# Mutating an antibody against a pyridoxamine 5'-phosphate oxidase-like protein

The target was a pyridoxamine 5'-phosphate oxidase-like protein: MQEVLKFLTENPTFYIATVEGNKPRVRPFGFVMEYEGKLWFCTNNQKNVYKQLRENPYFEICTASPDGRWIRLRGKAVFNSTPAAKAKALEVMPSLRKMYSVDDGIFEVFYVEDGEATFCSLTGESKTIKF

The starting antibody Fv, numbered sequentially along each chain, was: VH: QVQLVQSGAEVKKPGASVKVSCKASGYSSEGTLINWMRQAPGQGLEWMGWIALDDGLKKYADKFQGRVTFTLDTSISTAYMELSRLRSDDTAVYYCARAFTLTFAFDYWGQGTLVTVSS VL: DVVMTQSPLSLPVTLGQPASISCRSSQSLKTPNPNTFLHWYLQKPGQSPQLLIYKVSNRFSGVPDRFSGSGSGTDFTLKISRVEAEDVGVYYCMQAQYFPDTFGQGTKLEIK

Predicted complex (target, then binder):
């Protein structure tokens, strides 16, 4: 899990794919943290990505490093927007306070269940981590 | 190409309100914030707040809270800034600018709207 | 609020020579998240501001490579390796790390 956190932190614009019915949807994300032994992301419950993940919680994240390596992270999104988890997210990335607060009724956080990450390179070598 | 086109200059009396429009074209709405800034004559830039194009969420700088309102008309791709109870020190050029939530950098700016408040 | 302090406020430069503008924040812009939302804009005479550098060191599309940004924590620098006539205007740094967004006072660059 720490290798995944490091890669997403070092490549902080990463793309999350979700499903709407039988159609793929994708958009960029910029927040990740470790909290209580899990990997967490955030969103806004007014967004299509939130609705999509509530309907079908499976996702895949991809981003690339400038040196031609990339990650594919998949798993199940589990929303658990406790005040403590939201407060931690706002501490990790204070710029989120420009948009959100713990008690705004809008800010949502989720962690990855059954996570699987594949690290890829242009040489064709890959490494898979499960968590 | 992204373009932000603002409404024309306005002259107002103290105590009045002004509503400045910002028509956006060539943009994707997801993750896009329309920010409002002002620049008093001979002075620097001051940030006033933002409105999100995809869901209408908004934030105002504390200084303007209670006097400023941001709205959207998505059918014509236009954001509005309304400033009420105008004072002479509200005389400024008002700018709209686009930002993405991933950077909060203002990558495209409107041409500016001069608002003059005089008795 | 985070106060952004630029120096110098006035910068006369000989054409073809380097220029350097400093921006200091009243508190560190470092957070556990590695993004540092510190941006630079140029306002040419009679024009709207335009983005030059975002997130400390990233040149915006179409910005010449003679512009570079650097820094961390409280201290940030914009450099122009060789000033050209089109570089005249007022340069602003801005932080968007903490609410509210705040600009520096501006640095007026002129050809002497």
């Amino acid at each position: 899990m720490q290798e995944v956190l490091k890669f997403l932190t070092e490549n902080p614009t990463f793309y999350i794919a979700t499903v709407e019915g039988n159609k793929p949807r994708v958009r960029p994300f910029g927040f990740v943290m470790e909290y209580e032994g899990k990997l967490w992301f955030c969103t806004n419950n007014q967004k299509n990505v939130y609705k999509q993940l509530r309907e079908n919680p499976y996702f895949e994240i991809c981003t690339a490093s400038p040196d031609g390596r990339w990650i594919r992270l998949r798993g199940k999104a589990v929303f658990n927007s406790t005040p403590a988890a939201k407060a931690k997210a706002l501490e990790v990335m204070p710029s989120l306070r420009k948009m959100y607060s713990v008690d705004d009724g809008i800010f949502e956080v989720f962690y990855v269940e059954d996570g699987e990450a594949t690290f890829c390179s242009l040489t064709g070598e890959s490494k898979t981590i499960k968590f | 190409q992204v373009q932000l086109v603002q409404s024309g200059a306005e002259v107002k009396k103290p105590g009045a309100s002004v509503k400045v429009s910002c028509k956006a074209s060539g943009y994707s709405s997801e993750g896009t914030l329309i920010n409002w800034m002002r620049q008093a004559p001979g002075q620097g830039l001051e940030w006033m707040g933002w409105i999100a194009l995809d869901d209408g969420l908004k934030k105002y700088a504390d200084k303007f809270q209670g006097r400023v309102t941001f709205t959207l008309d998505t059918s014509i791709s236009t954001a509005y800034m309304e400033l009420s109870r105008l004072r002479s020190d509200d005389t400024a050029v008002y700018y709209c600018a686009r930002a993405f939530t991933l950077t909060f950098a203002f990558d495209y700016w409107g041409q500016g709207t001069l608002v003059t408040v005089s008795s | 609020d985070v106060v952004m302090t630029q120096s110098p406020l006035s910068l006369p430069v000989t054409l073809g020579q380097p220029a350097s503008i400093s921006c200091r924040s009243s508190q560190s812009l470092k957070t556990p998240n590695p993004n540092t939302f510190l941006h630079w804009y140029l306002q040419k005479p009679g024009q709207s501001p335009q983005l030059l550098i975002y997130k400390v060191s990233n040149r915006f599309s179409g910005v010449p490579d003679r512009f570079s940004g650097s820094g961390s924590g409280t201290d940030f620098t914009l450099k122009i390796s060789r000033v050209e006539a089109e570089d005249v205007g007022v340069y602003y740094c801005m932080q968007a790390q903490y609410f509210p967004d705040t600009f520096g006072q501006g640095t007026k660059l002129e050809i002497k």

None of these antibodies was made or assayed, and all structures and binding effects are predictions.

## Design 1

Heavy-chain Lys59Glu altered a CDR-H2 residue that grazed target Arg97 and Lys98, while light-chain Pro34Thr replaced a CDR-L1 proline resting on target Thr9. The pair was predicted to impair binding severely. No reliable complex emerged, so contacts could not explain the loss.

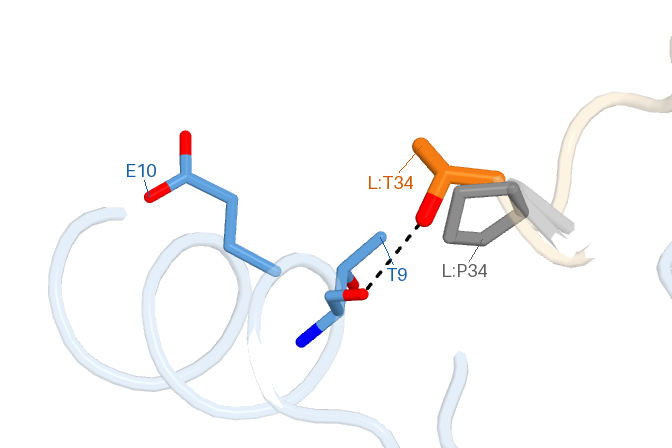
Light-chain Pro34Thr near target Thr9 and Glu10, with the old side chain gray, the new one orange and target residues blue. In every panel, a dashed line is a polar contact in that particular model; the discussion ignores those that don't recur across predictions.

## Design 2

Heavy-chain Phe104Tyr added a hydroxyl to a CDR-H3 ring lying against target Ser95, Lys98 and Met99, and light-chain Pro34Glu replaced the proline on target Thr9. This design was expected to reduce affinity.

The tyrosine kept only target Lys98, while the glutamate met target Met93 and hydrogen-bonded to Ser95. Light-chain Pro32 and Asn33 lost contacts with target Val92, suggesting that CDR-L1 had shifted.

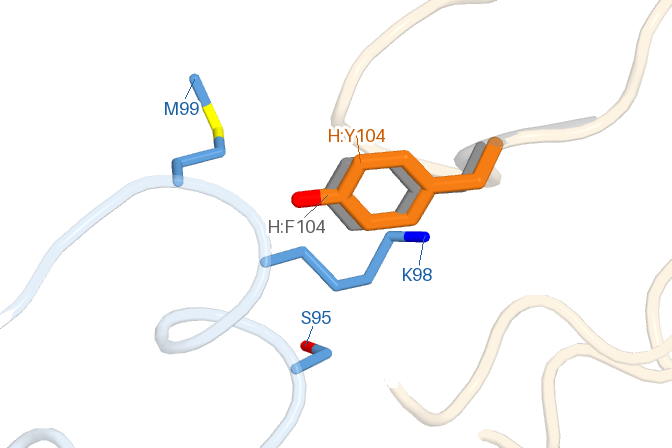
Heavy-chain Phe104Tyr with target Ser95, Lys98 and Met99.

## Design 3

In heavy-chain CDR-H2, Asp55Thr replaced a hydrogen-bond partner of target Asn44, and Leu57Gly removed a side chain touching target Ile106. Together they were predicted to improve binding, and this design became the parent.

The threonine only brushed target Asn44 and Gln46, and the glycine made no lasting contact. Contacts did not explain the gain, though shedding a carboxylate may have lowered the cost of displacing water.

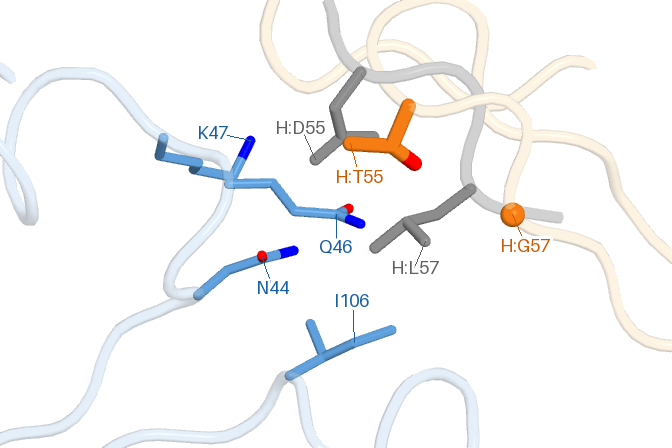
Heavy-chain Asp55Thr and Leu57Gly with target Asn44, Gln46, Lys47 and Ile106.

## Design 4

Heavy-chain Thr55Trp enlarged the residue beside target Asn44 and Gln46, and light-chain Thr31Lys changed a CDR-L1 contact with target Pro94. Predicted binding was essentially unchanged, so the parent stayed.

The tryptophan covered target Asn44, Gln46 and Ile106, but the lysine scarcely reached target Pro94, and light-chain Asn33 let go of target Val92. Gains and losses may have cancelled.

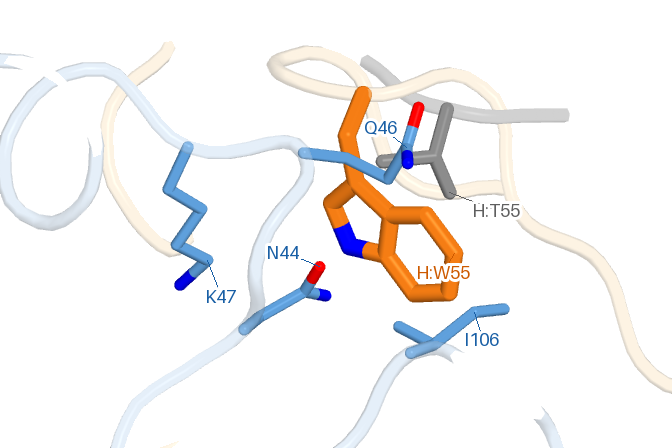
Heavy-chain Thr55Trp with target Asn44, Gln46, Lys47 and Ile106.

## Design 5

Heavy-chain Phe104Tyr, at the ring against target Ser95, Lys98 and Met99, was now paired with light-chain Pro34Ala, at the contact with target Thr9. The combination was predicted to impair binding.

The tyrosine lost target Ser95, and the alanine hardly met Thr9. As in design 2, the backbone hydrogen bond between light-chain Asn33 and target Val92 disappeared. Either the added hydroxyl or the loss of proline's rigidity could have been responsible.

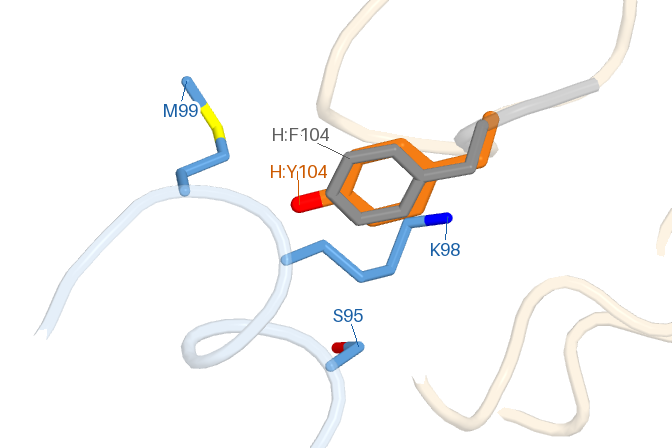
Heavy-chain Phe104Tyr beside target Ser95, Lys98 and Met99.

## Design 6

Heavy-chain Thr101Phe changed a CDR-H3 residue touching target Met99. Light-chain Gln97Met changed a CDR-L3 residue whose backbone hydrogen-bonded to that of target Ser95. The mutations were expected to enhance affinity, and both were carried forward.

The phenylalanine stayed on target Met99, while the new methionine lost the backbone bond. Heavy-chain Lys59 and Phe100 gained contacts with target Met99 and Pro28, respectively. Better nonpolar packing plausibly outweighed weaker contact with target Val92 and Ser95, but neither mutation could be credited alone.

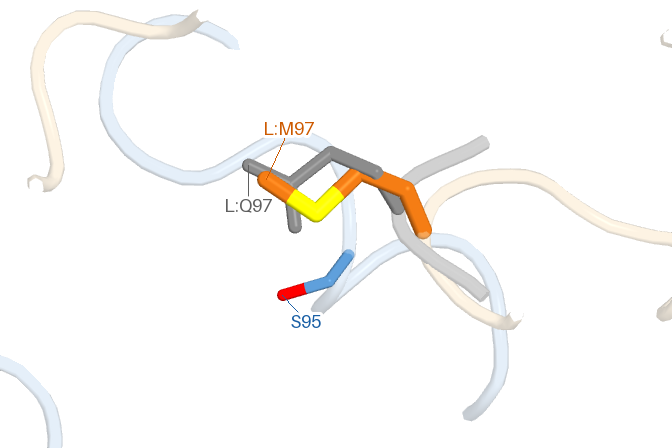
Light-chain Gln97Met with target Ser95.

## Design 7

Light-chain Tyr98Asp replaced a CDR-L3 ring lying on target Pro94. It was predicted to impair binding.

The aspartate formed a salt bridge with target Arg97, but the proline contact vanished, as did that between light-chain Phe99 and target Lys98. Aromatic rings stack well on proline, and the ion pair apparently could not compensate.

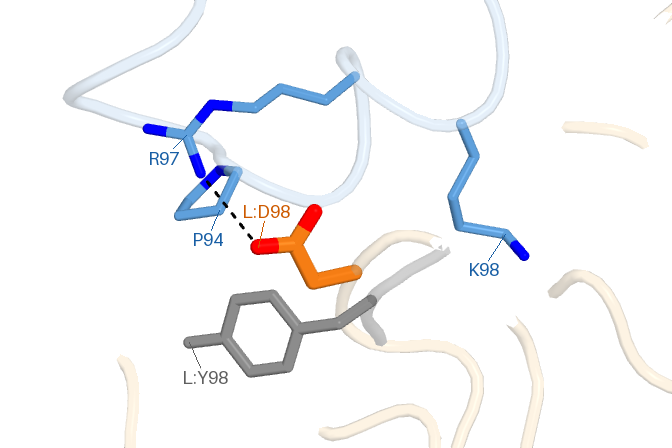
Light-chain Tyr98Asp with target Pro94, Arg97 and Lys98.

## Design 8

Light-chain Ala96Gly and Met97Tyr altered neighbors in CDR-L3. The alanine's backbone had hydrogen-bonded to target Lys98, and the methionine had skimmed target Pro94, Ser95 and Lys98. A sharp reduction in affinity was expected. The complex could not be modelled confidently, leaving a looser backbone or a crowded ring as guesses.

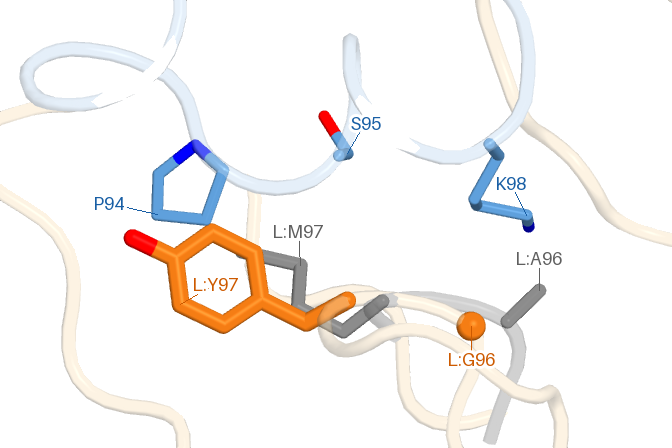
Light-chain Ala96Gly and Met97Tyr with target Pro94, Ser95 and Lys98.

## Design 9

Heavy-chain Thr55Arg replaced a threonine now settled against target Gln46, and light-chain Met97Gln reverted the residue skimming target Pro94, Ser95 and Lys98. Relative to the parent, this was predicted to impair binding.

The glutamine regained its backbone bond to target Ser95, but the arginine made little contact, and heavy-chain Phe101 left target Met99. That lost packing may have mattered more than the recovered bond.

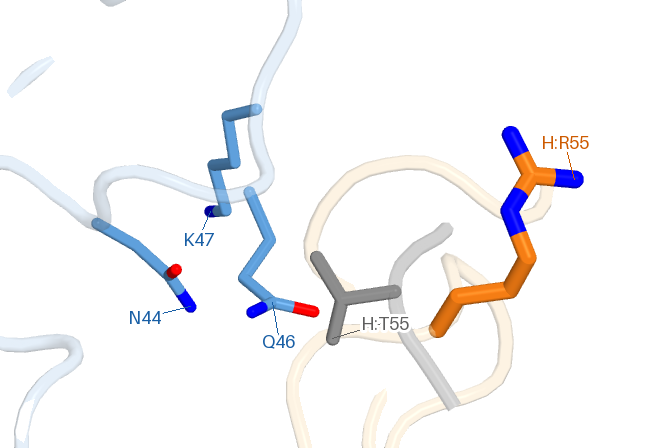
Heavy-chain Thr55Arg with target Asn44, Gln46 and Lys47.

## Design 10

Light-chain Ala96Thr put a branched side chain where the backbone bonded to target Lys98. The mutation was expected to reduce affinity.

The hydrogen bond was lost, and light-chain Phe99 also came away from that lysine. The extra bulk probably disturbed the loop's fit around it.

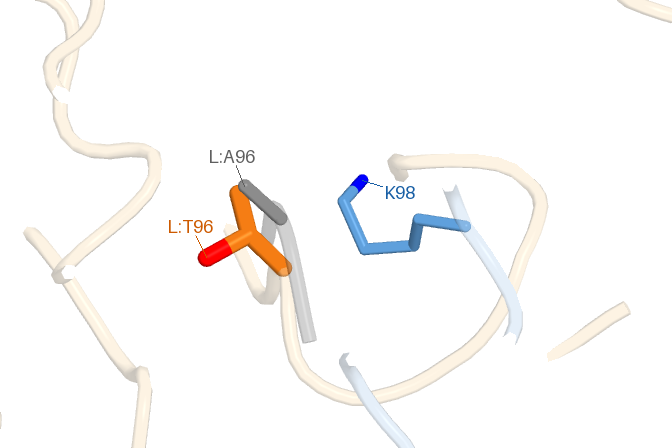
Light-chain Ala96Thr with target Lys98.

## Design 11

Heavy-chain Gly31Ser changed a CDR-H1 residue just within reach of target Lys47, while light-chain Asp101Thr replaced the CDR-L3 salt-bridge partner of target Lys98. Binding was predicted to be greatly impaired.

The serine remained peripheral, and the threonine offered target Lys98 only a neutral hydrogen bond. Lost charge pairing seemed the likelier cause, although the mutations were not separated.

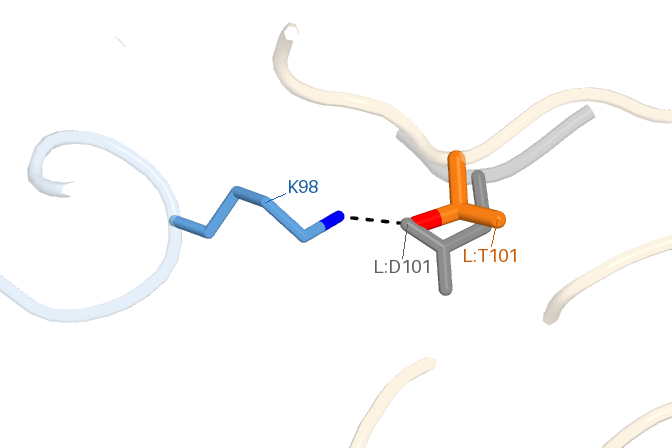
Light-chain Asp101Thr with target Lys98.

## Design 12

Heavy-chain Phe104Leu removed the ring contacting target Lys98 and Met99. This was expected to reduce affinity.

The leucine reached only the lysine. Heavy-chain Lys59 and Phe101 also lost target Met99, and heavy-chain Phe100 lost target Pro28. New hydrogen bonds elsewhere did not compensate, suggesting that the ring supported a wider nonpolar cluster.

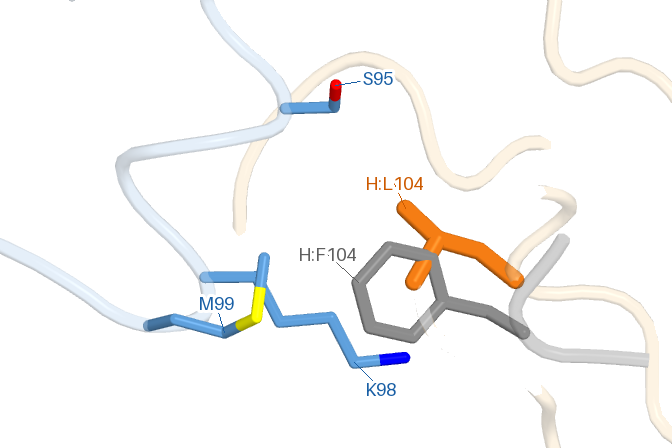
Heavy-chain Phe104Leu with target Ser95, Lys98 and Met99.

## Design 13

Light-chain Ala96Glu and Asp101Tyr changed two partners of target Lys98, which supplied a backbone hydrogen bond and a salt bridge, respectively. They were predicted to impair binding drastically. No dependable structure resulted, but larger side chains might have crowded the lysine's site.

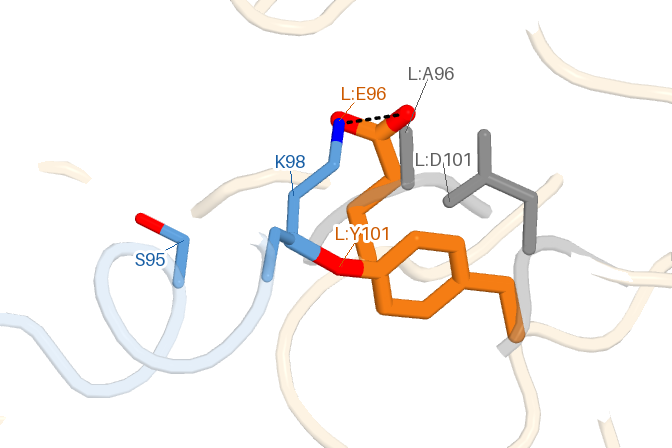
Light-chain Ala96Glu and Asp101Tyr with target Ser95 and Lys98.

## Design 14

Light-chain Asn33Arg lengthened a CDR-L1 residue that leaned on target Met93. It was predicted to improve binding and became part of the parent.

The arginine kept that contact, added target Val92 and hydrogen-bonded to the backbone of target Val32. Its long aliphatic stem likely suited the nonpolar residues while carrying a hydrogen-bond donor farther than asparagine could.

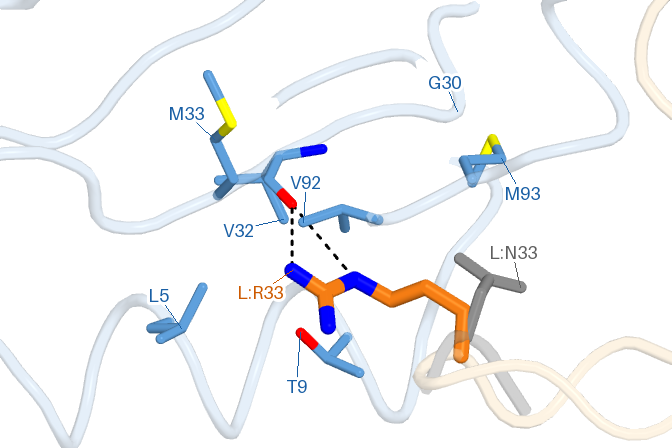
Light-chain Asn33Arg among target residues including Val32, Val92 and Met93.

## Design 15

Heavy-chain Thr55Gln changed the contact with target Gln46, and heavy-chain Leu102Ile reshaped a CDR-H3 side chain nestled against target Thr13, Pro28 and Phe29. The pair was expected to reduce affinity substantially.

The glutamine made only glancing contact, the isoleucine moved to target Gly30, and heavy-chain Phe101 swung from target Met99 to Pro28 and Phe29. Branching nearer the backbone may have rearranged CDR-H3, though the glutamine could also have contributed.

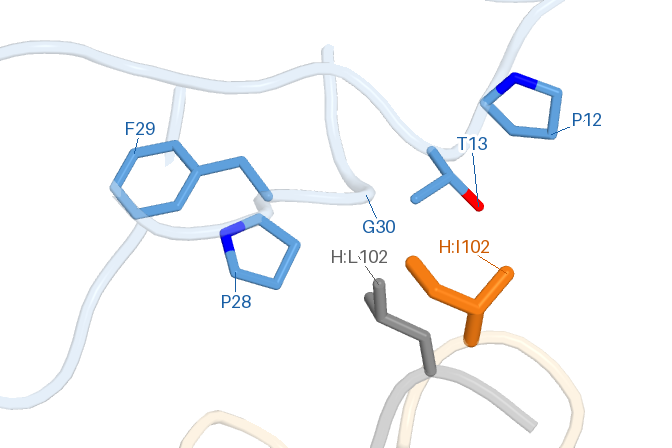
Heavy-chain Leu102Ile with target Thr13, Pro28, Phe29 and Gly30.

## Design 16

Heavy-chain Gly57Leu restored the original side chain where glycine had no persistent contact. It was predicted to leave binding about the same, and the parent was retained.

The leucine only brushed target Asn44, Met99, Tyr100 and Ile106. This hinted that heavy-chain Asp55Thr drove the gain in design 3, although the parent had since changed.

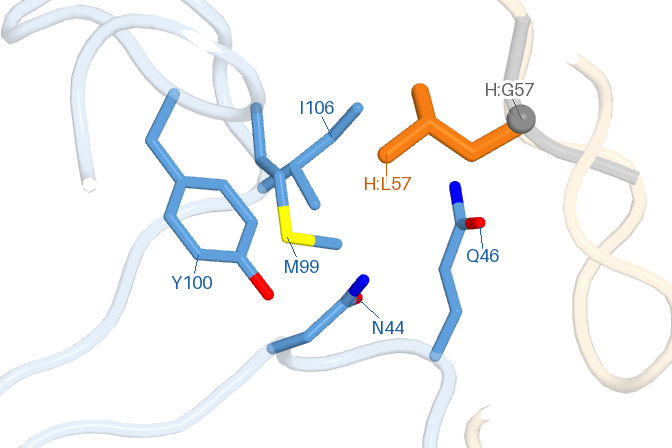
Heavy-chain Gly57Leu with target Asn44, Met99, Tyr100 and Ile106.

## What the predictions favored

Design 14 was the best overall and was predicted to improve binding greatly over the start. It carried heavy-chain Asp55Thr, Leu57Gly and Thr101Phe with light-chain Asn33Arg and Gln97Met, and its interface was modelled with moderate confidence.

Its sequence was: VH: QVQLVQSGAEVKKPGASVKVSCKASGYSSEGTLINWMRQAPGQGLEWMGWIALDTGGKKYADKFQGRVTFTLDTSISTAYMELSRLRSDDTAVYYCARAFFLTFAFDYWGQGTLVTVSS VL: DVVMTQSPLSLPVTLGQPASISCRSSQSLKTPRPNTFLHWYLQKPGQSPQLLIYKVSNRFSGVPDRFSGSGSGTDFTLKISRVEAEDVGVYYCMQAMYFPDTFGQGTKLEIK

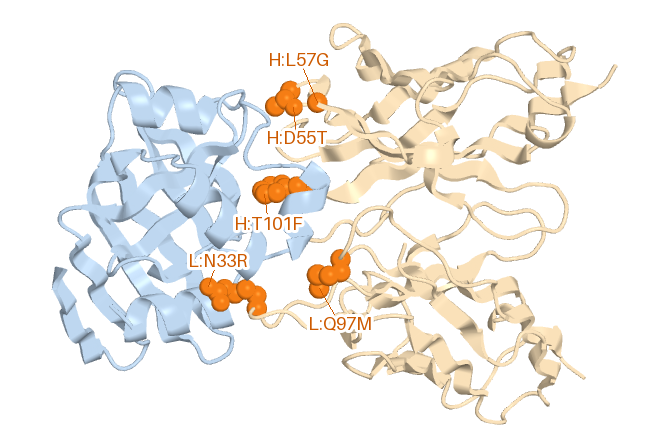
The final complex, with the target pale blue, the antibody pale orange and side chains that differ from the start as orange spheres.

The predictions favored a snug, charge-matched site for target Lys98. Light-chain Asp101 supplied the salt bridge, the small Ala96 a backbone hydrogen bond, and Phe99 a nonpolar wall. Heavy-chain Asp54 similarly paired with target Lys47, though it was never varied.

They also favored hydrophobic side chains in heavy-chain CDR-H3: Phe101 and Phe104 on target Met99, and Phe100 and Leu102 around target Pro28. In the light chain, the preferred residues were an aromatic Tyr98 on target Pro94 and a long Arg33 reaching across target Val92 and Met93 to the Val32 backbone. Heavy-chain position 57 accepted glycine or leucine, and nothing tried at heavy-chain 55 surpassed neutral threonine.

The clearest changes to avoid were heavy-chain Phe104Leu and light-chain Tyr98Asp and Ala96Thr, each predicted to impair binding alone. Paired mutations also argued, less directly, against replacing light-chain Asp101 or Pro34, or introducing heavy-chain Tyr104 or Ile102. New polar contacts appeared most useful when existing packing stayed intact.